# Editing an antibody against a DUF4351 protein

The target is a DUF4351 domain-containing protein from Halanaerobium saccharolyticum.

Target sequence: MREEGKLAGKKEGIREGFLDGRKEGKKEELIETIVRLTTKKLEINSLSPKLEEKLDNTELRTLKIIRDNLLTIESLEDLEEYLN

Starting antibody Fv, numbered sequentially along each chain: VH: EVQLQESGPSLVKPSQTLSLTCSVTGDSVTSRSWSWIRKFPGNKLEYMGYISSDGNTLYHPSLKSRISITRDTSKNQHYLQLSSVTTEDTATYYCANRSLQYWGEGTLVTVSA VL: DIVLTQSPATLSVTPGDSVSLSCRASQSISDLLHWYQQKSHESPRLLIKYSGNLLSGIPSRFSGSGSGTDFTLSINSVETEDFGMYFCQQSFQKLRTFGGGTKLEIK

Every structure and binding change here is predicted by computation, not measured.

## The VL loops and the target's helices

Do VL L32F and VL N53D make a better or a worse binder? Prediction: a far worse one.

In the starting design, VL L32 in CDR-L1 rests against target N69 and Y82, while VL N53 in CDR-L2 hydrogen-bonds to target R61. The mutant cannot be placed reliably on the target, and neither edit can be blamed alone. The starting Fv remains the working design.

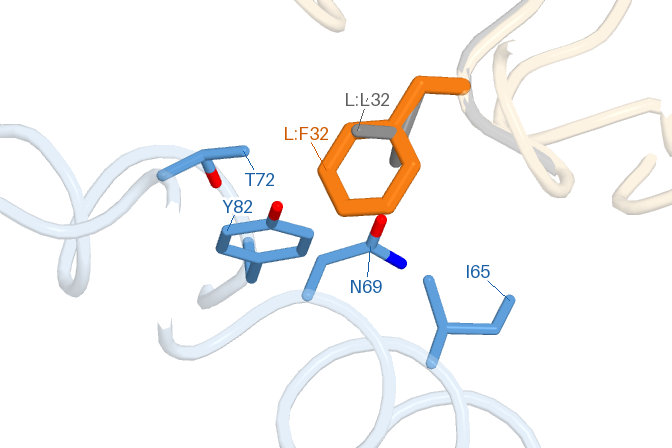
VL L32F overlaid on the earlier pose, with the old side chain gray, the new one orange, and target I65, N69, T72 and Y82 blue. Dashes in these pictures mark polar contacts in a single prediction; the discussion ignores those that don't recur across predictions.

What happens to affinity with VL L32V alone? Prediction: it falls sharply.

No convincing binding arrangement emerges. Valine is hydrophobic like leucine but shorter, so it may fail to reach target N69 and Y82.

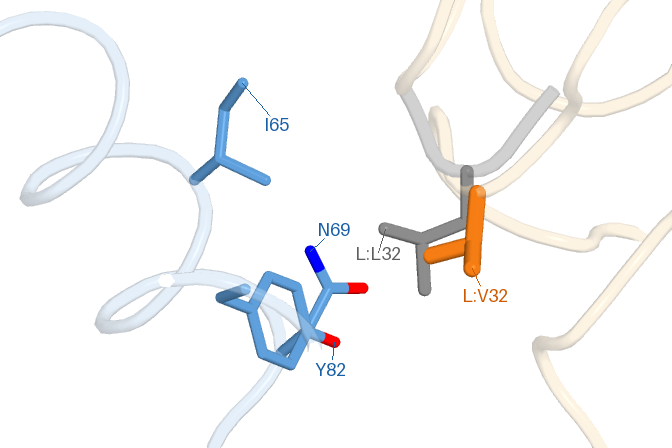
VL L32V beside target I65, N69 and Y82.

Would a mutant with VH S33A and VL N53L beat the working design? Prediction: probably not; they are about even.

VH A33 in CDR-H1 keeps the backbone hydrogen bond to target E77 and replaces serine's other hydrogen bond with packing. VL L53 likewise trades a hydrogen bond for packing against target R61. Elsewhere, VL D31 leaves target I65, and VL Y50 loses its hydrogen bonds to target R61 and E81. Gains and losses may cancel, and neither edit is kept.

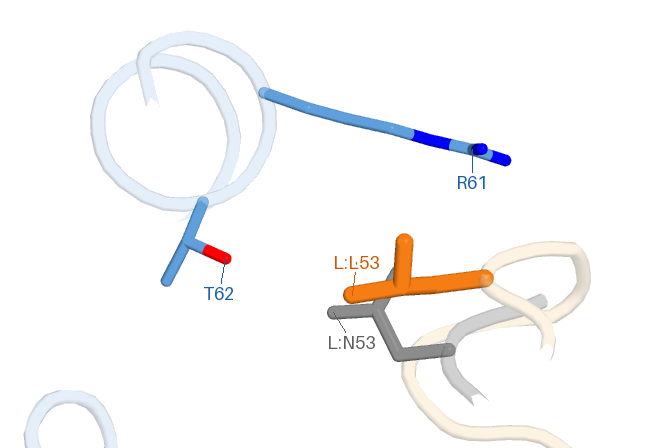
VL N53L beside target R61 and T62.

Would VH R98N with VL L32H strengthen the grip? Prediction: no, it weakens greatly.

VH R98 in CDR-H3 forms salt bridges with target D78 and E81, which neutral asparagine cannot do, while histidine puts a polar ring at the VL L32 packing site. Either could explain why the mutant has no dependable pose.

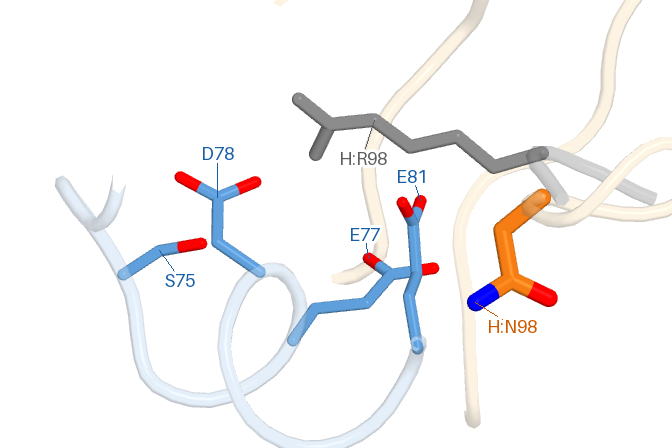
VH R98N overlaid on the earlier pose, near target S75, E77, D78 and E81.

How does VL N53I change binding? Prediction: it boosts binding.

Isoleucine gives up the hydrogen bond to target R61 and lies against both R61 and T62. Even polar residues offer carbon surfaces, and a branched hydrophobic side chain may fit these well. That apparently outweighs the contacts lost between VH S99 and target E81, VL D31 and target I65, and VL Y50 and target R61. VL N53I joins the working design.

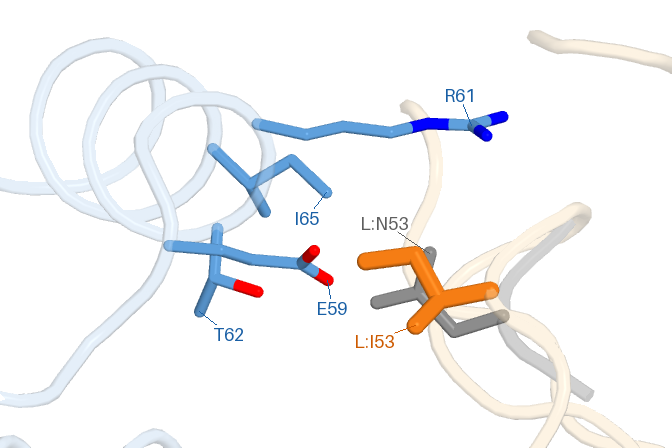
VL N53I among target E59, R61, T62 and I65.

Is the binder better or worse with VH S33Y and VL Y50N? Prediction: much worse.

The VL Y50 ring in CDR-L2 covers target I65 and Y82, a hydrophobic surface that asparagine probably suits poorly. Tyrosine may also crowd the spot where VH S33 hydrogen-bonds to target E77. Without a trustworthy pose, both explanations are tentative.

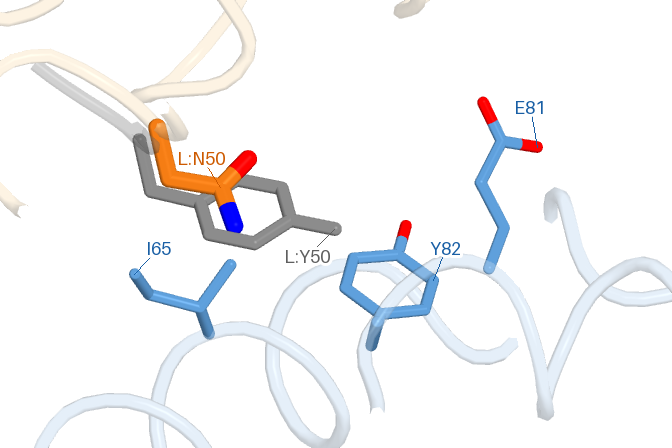
VL Y50N beside target I65, E81 and Y82.

Where does affinity go when VL I53E is introduced? Prediction: it falls.

Glutamate hydrogen-bonds to target T62, but gives up isoleucine's packing and brings a negative charge near target E59. Repulsion and lost packing likely cost more than is recovered as VH S99 returns to target E81 and VL Y50 to target R61.

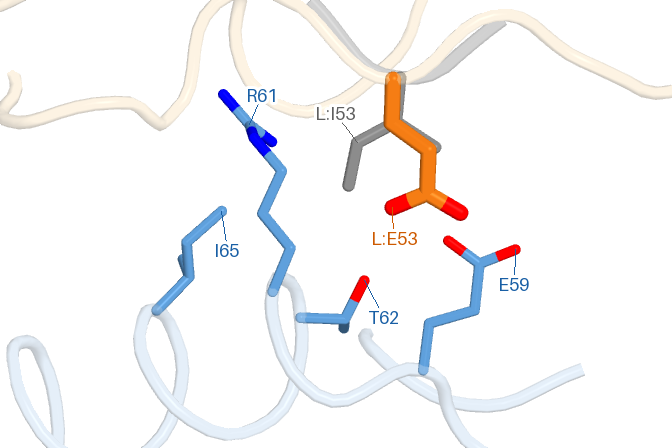
VL I53E among target E59, R61, T62 and I65.

## The acidic helix and the surrounding contacts

If built, would VH S33R with VL L32E outperform the working design? Prediction: probably not; it falls far short.

Arginine looks like a charge match for target E77, but is much larger than the serine bonded there. Glutamate puts a charge where leucine meets target N69 and Y82. The modelled complex is too uncertain to show which matters.

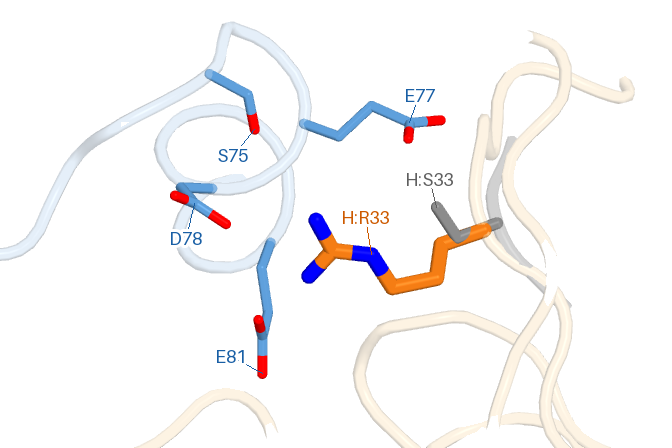
VH S33R overlaid on the earlier pose, near target S75, E77, D78 and E81.

Do VH S33A and VH R98K tighten the hold? Prediction: no, binding stays roughly where it was.

VH K98 keeps the salt bridge to target D78 but only packs against E81. VH A33 retains the backbone hydrogen bond to target E77, while serine's other bond and one from VH S53 disappear. Keeping the positive charge may be what makes the pair tolerable. Neither edit carries forward.

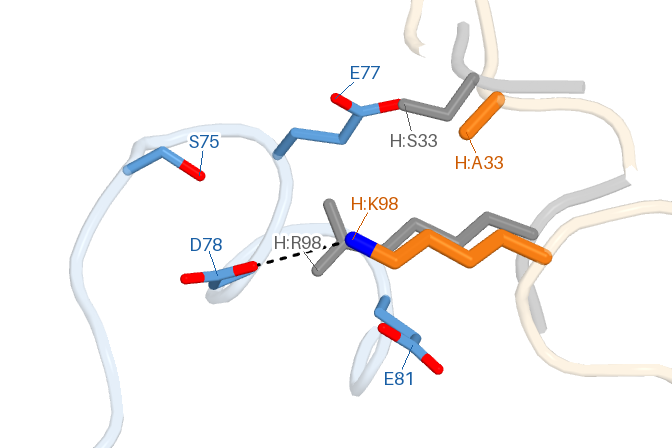
VH R98K and VH S33A near target S75, E77, D78 and E81.

What do VH S99P and VL R96K do to binding? Prediction: they improve it.

VH S99 in CDR-H3 only grazes target E81 and N84, whereas proline settles against E81 and may stiffen the loop. In CDR-L3, VL K96 preserves arginine's salt bridge to target E81. The new packing is a plausible cause, but neither edit is tested alone. Both enter the working design.

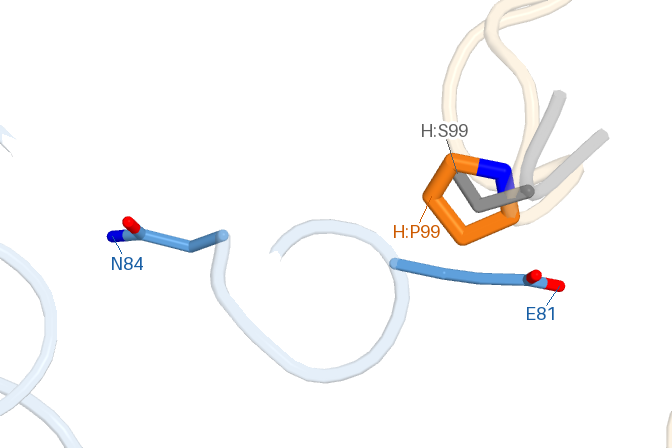
VH S99P beside target E81 and N84.

Do VH R32S and VL L32W leave the binder better or worse? Prediction: far worse.

VH R32 in CDR-H1 merely brushes target N84, so it has little contact to lose. Bulky tryptophan in leucine's place against target N69 and Y82 is the likelier problem, though there is no reliable structure to inspect.

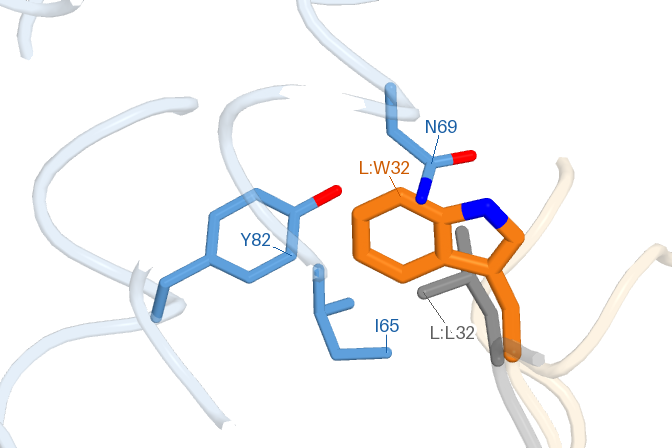
VL L32W overlaid on the earlier pose, near target I65, N69 and Y82.

How does affinity respond to VH R98P with VL I53W? Prediction: it drops.

VL W53 spreads across target E59, R61, T62 and I65, where isoleucine currently meets only R61. VH P98 still touches target E81 but loses the salt bridges to D78 and E81. The bridge from VL K94 to target E74 also goes, as do hydrogen bonds to target E77 and R61. Broader packing apparently cannot make up for these losses.

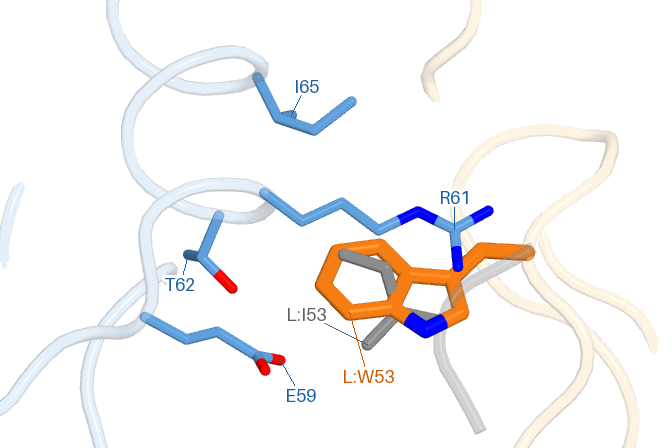
VL I53W among target E59, R61, T62 and I65.

Would VH S52V with VH R98Y bind better than the working design? Prediction: probably not; it trails by a wide margin.

VH V52 in CDR-H2 contacts target E77, as serine does. VH Y98 leans on target E81 without arginine's salt bridges, and the pose shifts, shedding polar contacts to target R61, E74 and E77. This suggests that a positive charge at VH 98 helps anchor the complex.

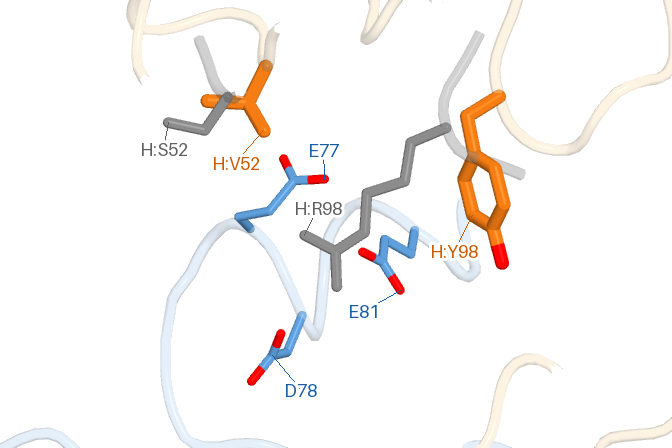
VH R98Y and VH S52V near target E77, D78 and E81.

## Position 32 in CDR-H1 and CDR-L1

Would VH R32Q strengthen the grip? Prediction: no, it stays about the same.

Arginine's glancing touch on target N84 gives way to a glutamine with no lasting contact, suggesting that this position contributes little. The working design keeps arginine.

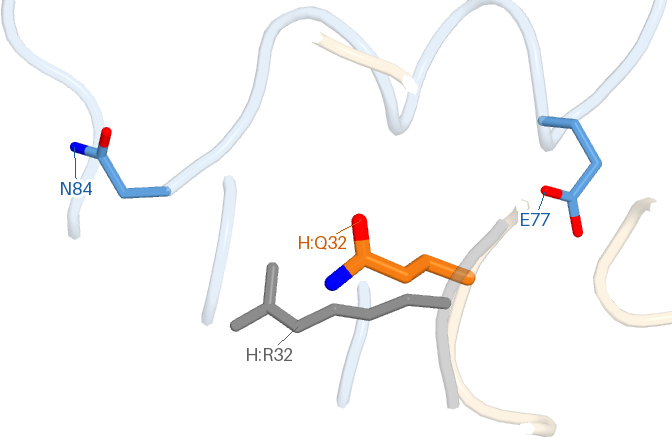
VH R32Q near target E77 and N84.

What effect does VL L32W have by itself? Prediction: it severely erodes binding.

Leucine's packing against target N69 and Y82 gives way to a complex with no credible pose. Tryptophan alone is therefore enough for a large predicted loss. Since smaller valine also fares badly, this site seems to demand a particular shape.

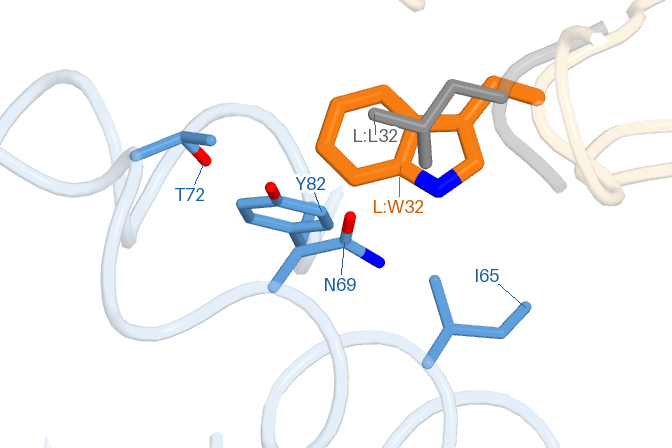
VL L32W beside target I65, N69, T72 and Y82.

## CDR-H2 and the VL loops

Do VH S53K and VL D31Q yield a better or a worse binder? Prediction: a better one.

VH K53 keeps the backbone hydrogen bond to target E77, swaps serine's other bond for packing, and reaches target E80 with a salt bridge. VL Q31 in CDR-L1 maintains contact with target I65 while removing a negative charge near target D68. Either or both may help by matching the acidic surface better, and both join the working design.

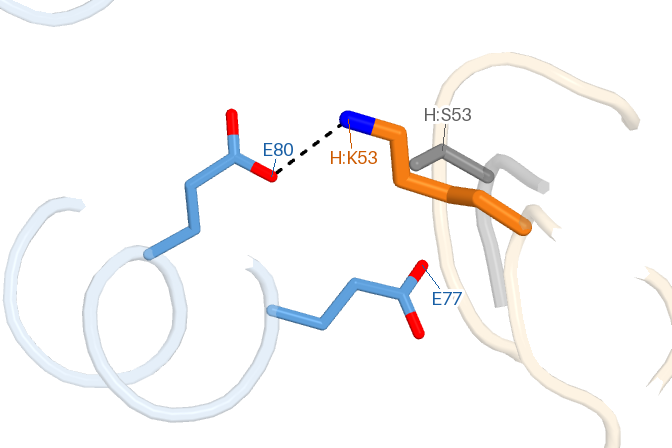
VH S53K beside target E77 and E80.

What becomes of affinity with VH K53Y and VL S30Q? Prediction: it declines.

Tyrosine holds the contacts with target E77 but loses the E80 salt bridge. In CDR-L1, VL S30 hydrogen-bonds to target N69, which glutamine scarcely meets. VL L32 also loses target Y82, and VL K94 its bridge to target E74. A new bridge from VL K49 to target E59 apparently cannot compensate.

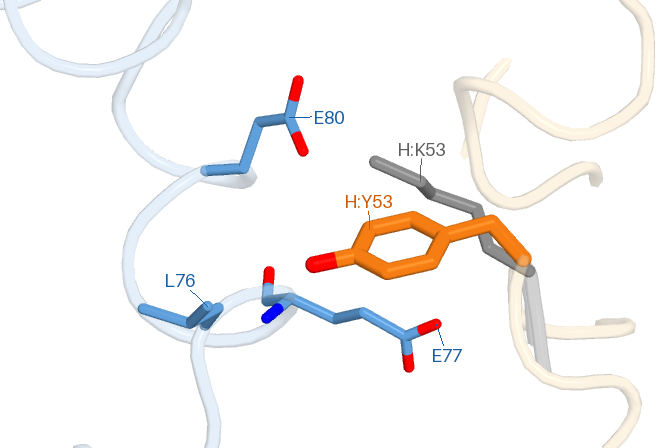
VH K53Y beside target L76, E77 and E80.

Could VH K53N with VL Y50M beat the working design? Prediction: probably not; it falls short.

VH N53 retains only the backbone hydrogen bond to target E77, again giving up the E80 bridge. VL M50 still lies against target I65 and Y82, but other contacts slip, including VL L32 on target N69. The lost charge is a plausible cause, though methionine may contribute.

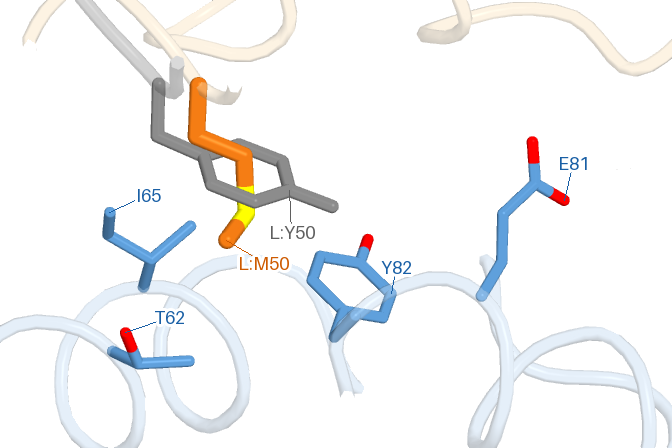
VL Y50M among target T62, I65, E81 and Y82.

## The whole interface

The best design carries VH S53K and S99P with VL D31Q, N53I and R96K. It is predicted to bind far better than the start, with moderate confidence in the modelled interface.

Final sequences: VH: EVQLQESGPSLVKPSQTLSLTCSVTGDSVTSRSWSWIRKFPGNKLEYMGYISKDGNTLYHPSLKSRISITRDTSKNQHYLQLSSVTTEDTATYYCANRPLQYWGEGTLVTVSA VL: DIVLTQSPATLSVTPGDSVSLSCRASQSISQLLHWYQQKSHESPRLLIKYSGILLSGIPSRFSGSGSGTDFTLSINSVETEDFGMYFCQQSFQKLKTFGGGTKLEIK

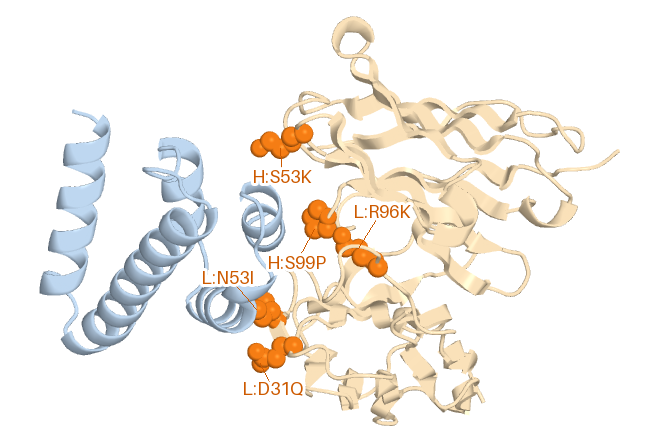
The final complex, with the target pale blue, the binder pale orange, and side chains that differ from the start as orange spheres.

The predictions favor positive side chains facing the target's acidic stretch: VH R98 at target D78 and E81, VH K53 at E80, VL K94 at E74 and D78, and VL K96 at E81. Lysine appears tolerable at VH 98. Every mutant that removes the charge there or from VH K53 fares worse, although each carries a second edit. Nearby, proline appears to suit VH 99, and a small serine or alanine VH 33.

Along target R61 to N69 and at Y82, they favor well-fitted packing: isoleucine at VL 53, tyrosine at VL 50 and, above all, leucine at VL 32, where every mutant tried suffers a large predicted loss. They argue against resizing that leucine or placing an acid at VL 53 near target E59, and more tentatively against an acid at VL 31 near target D68.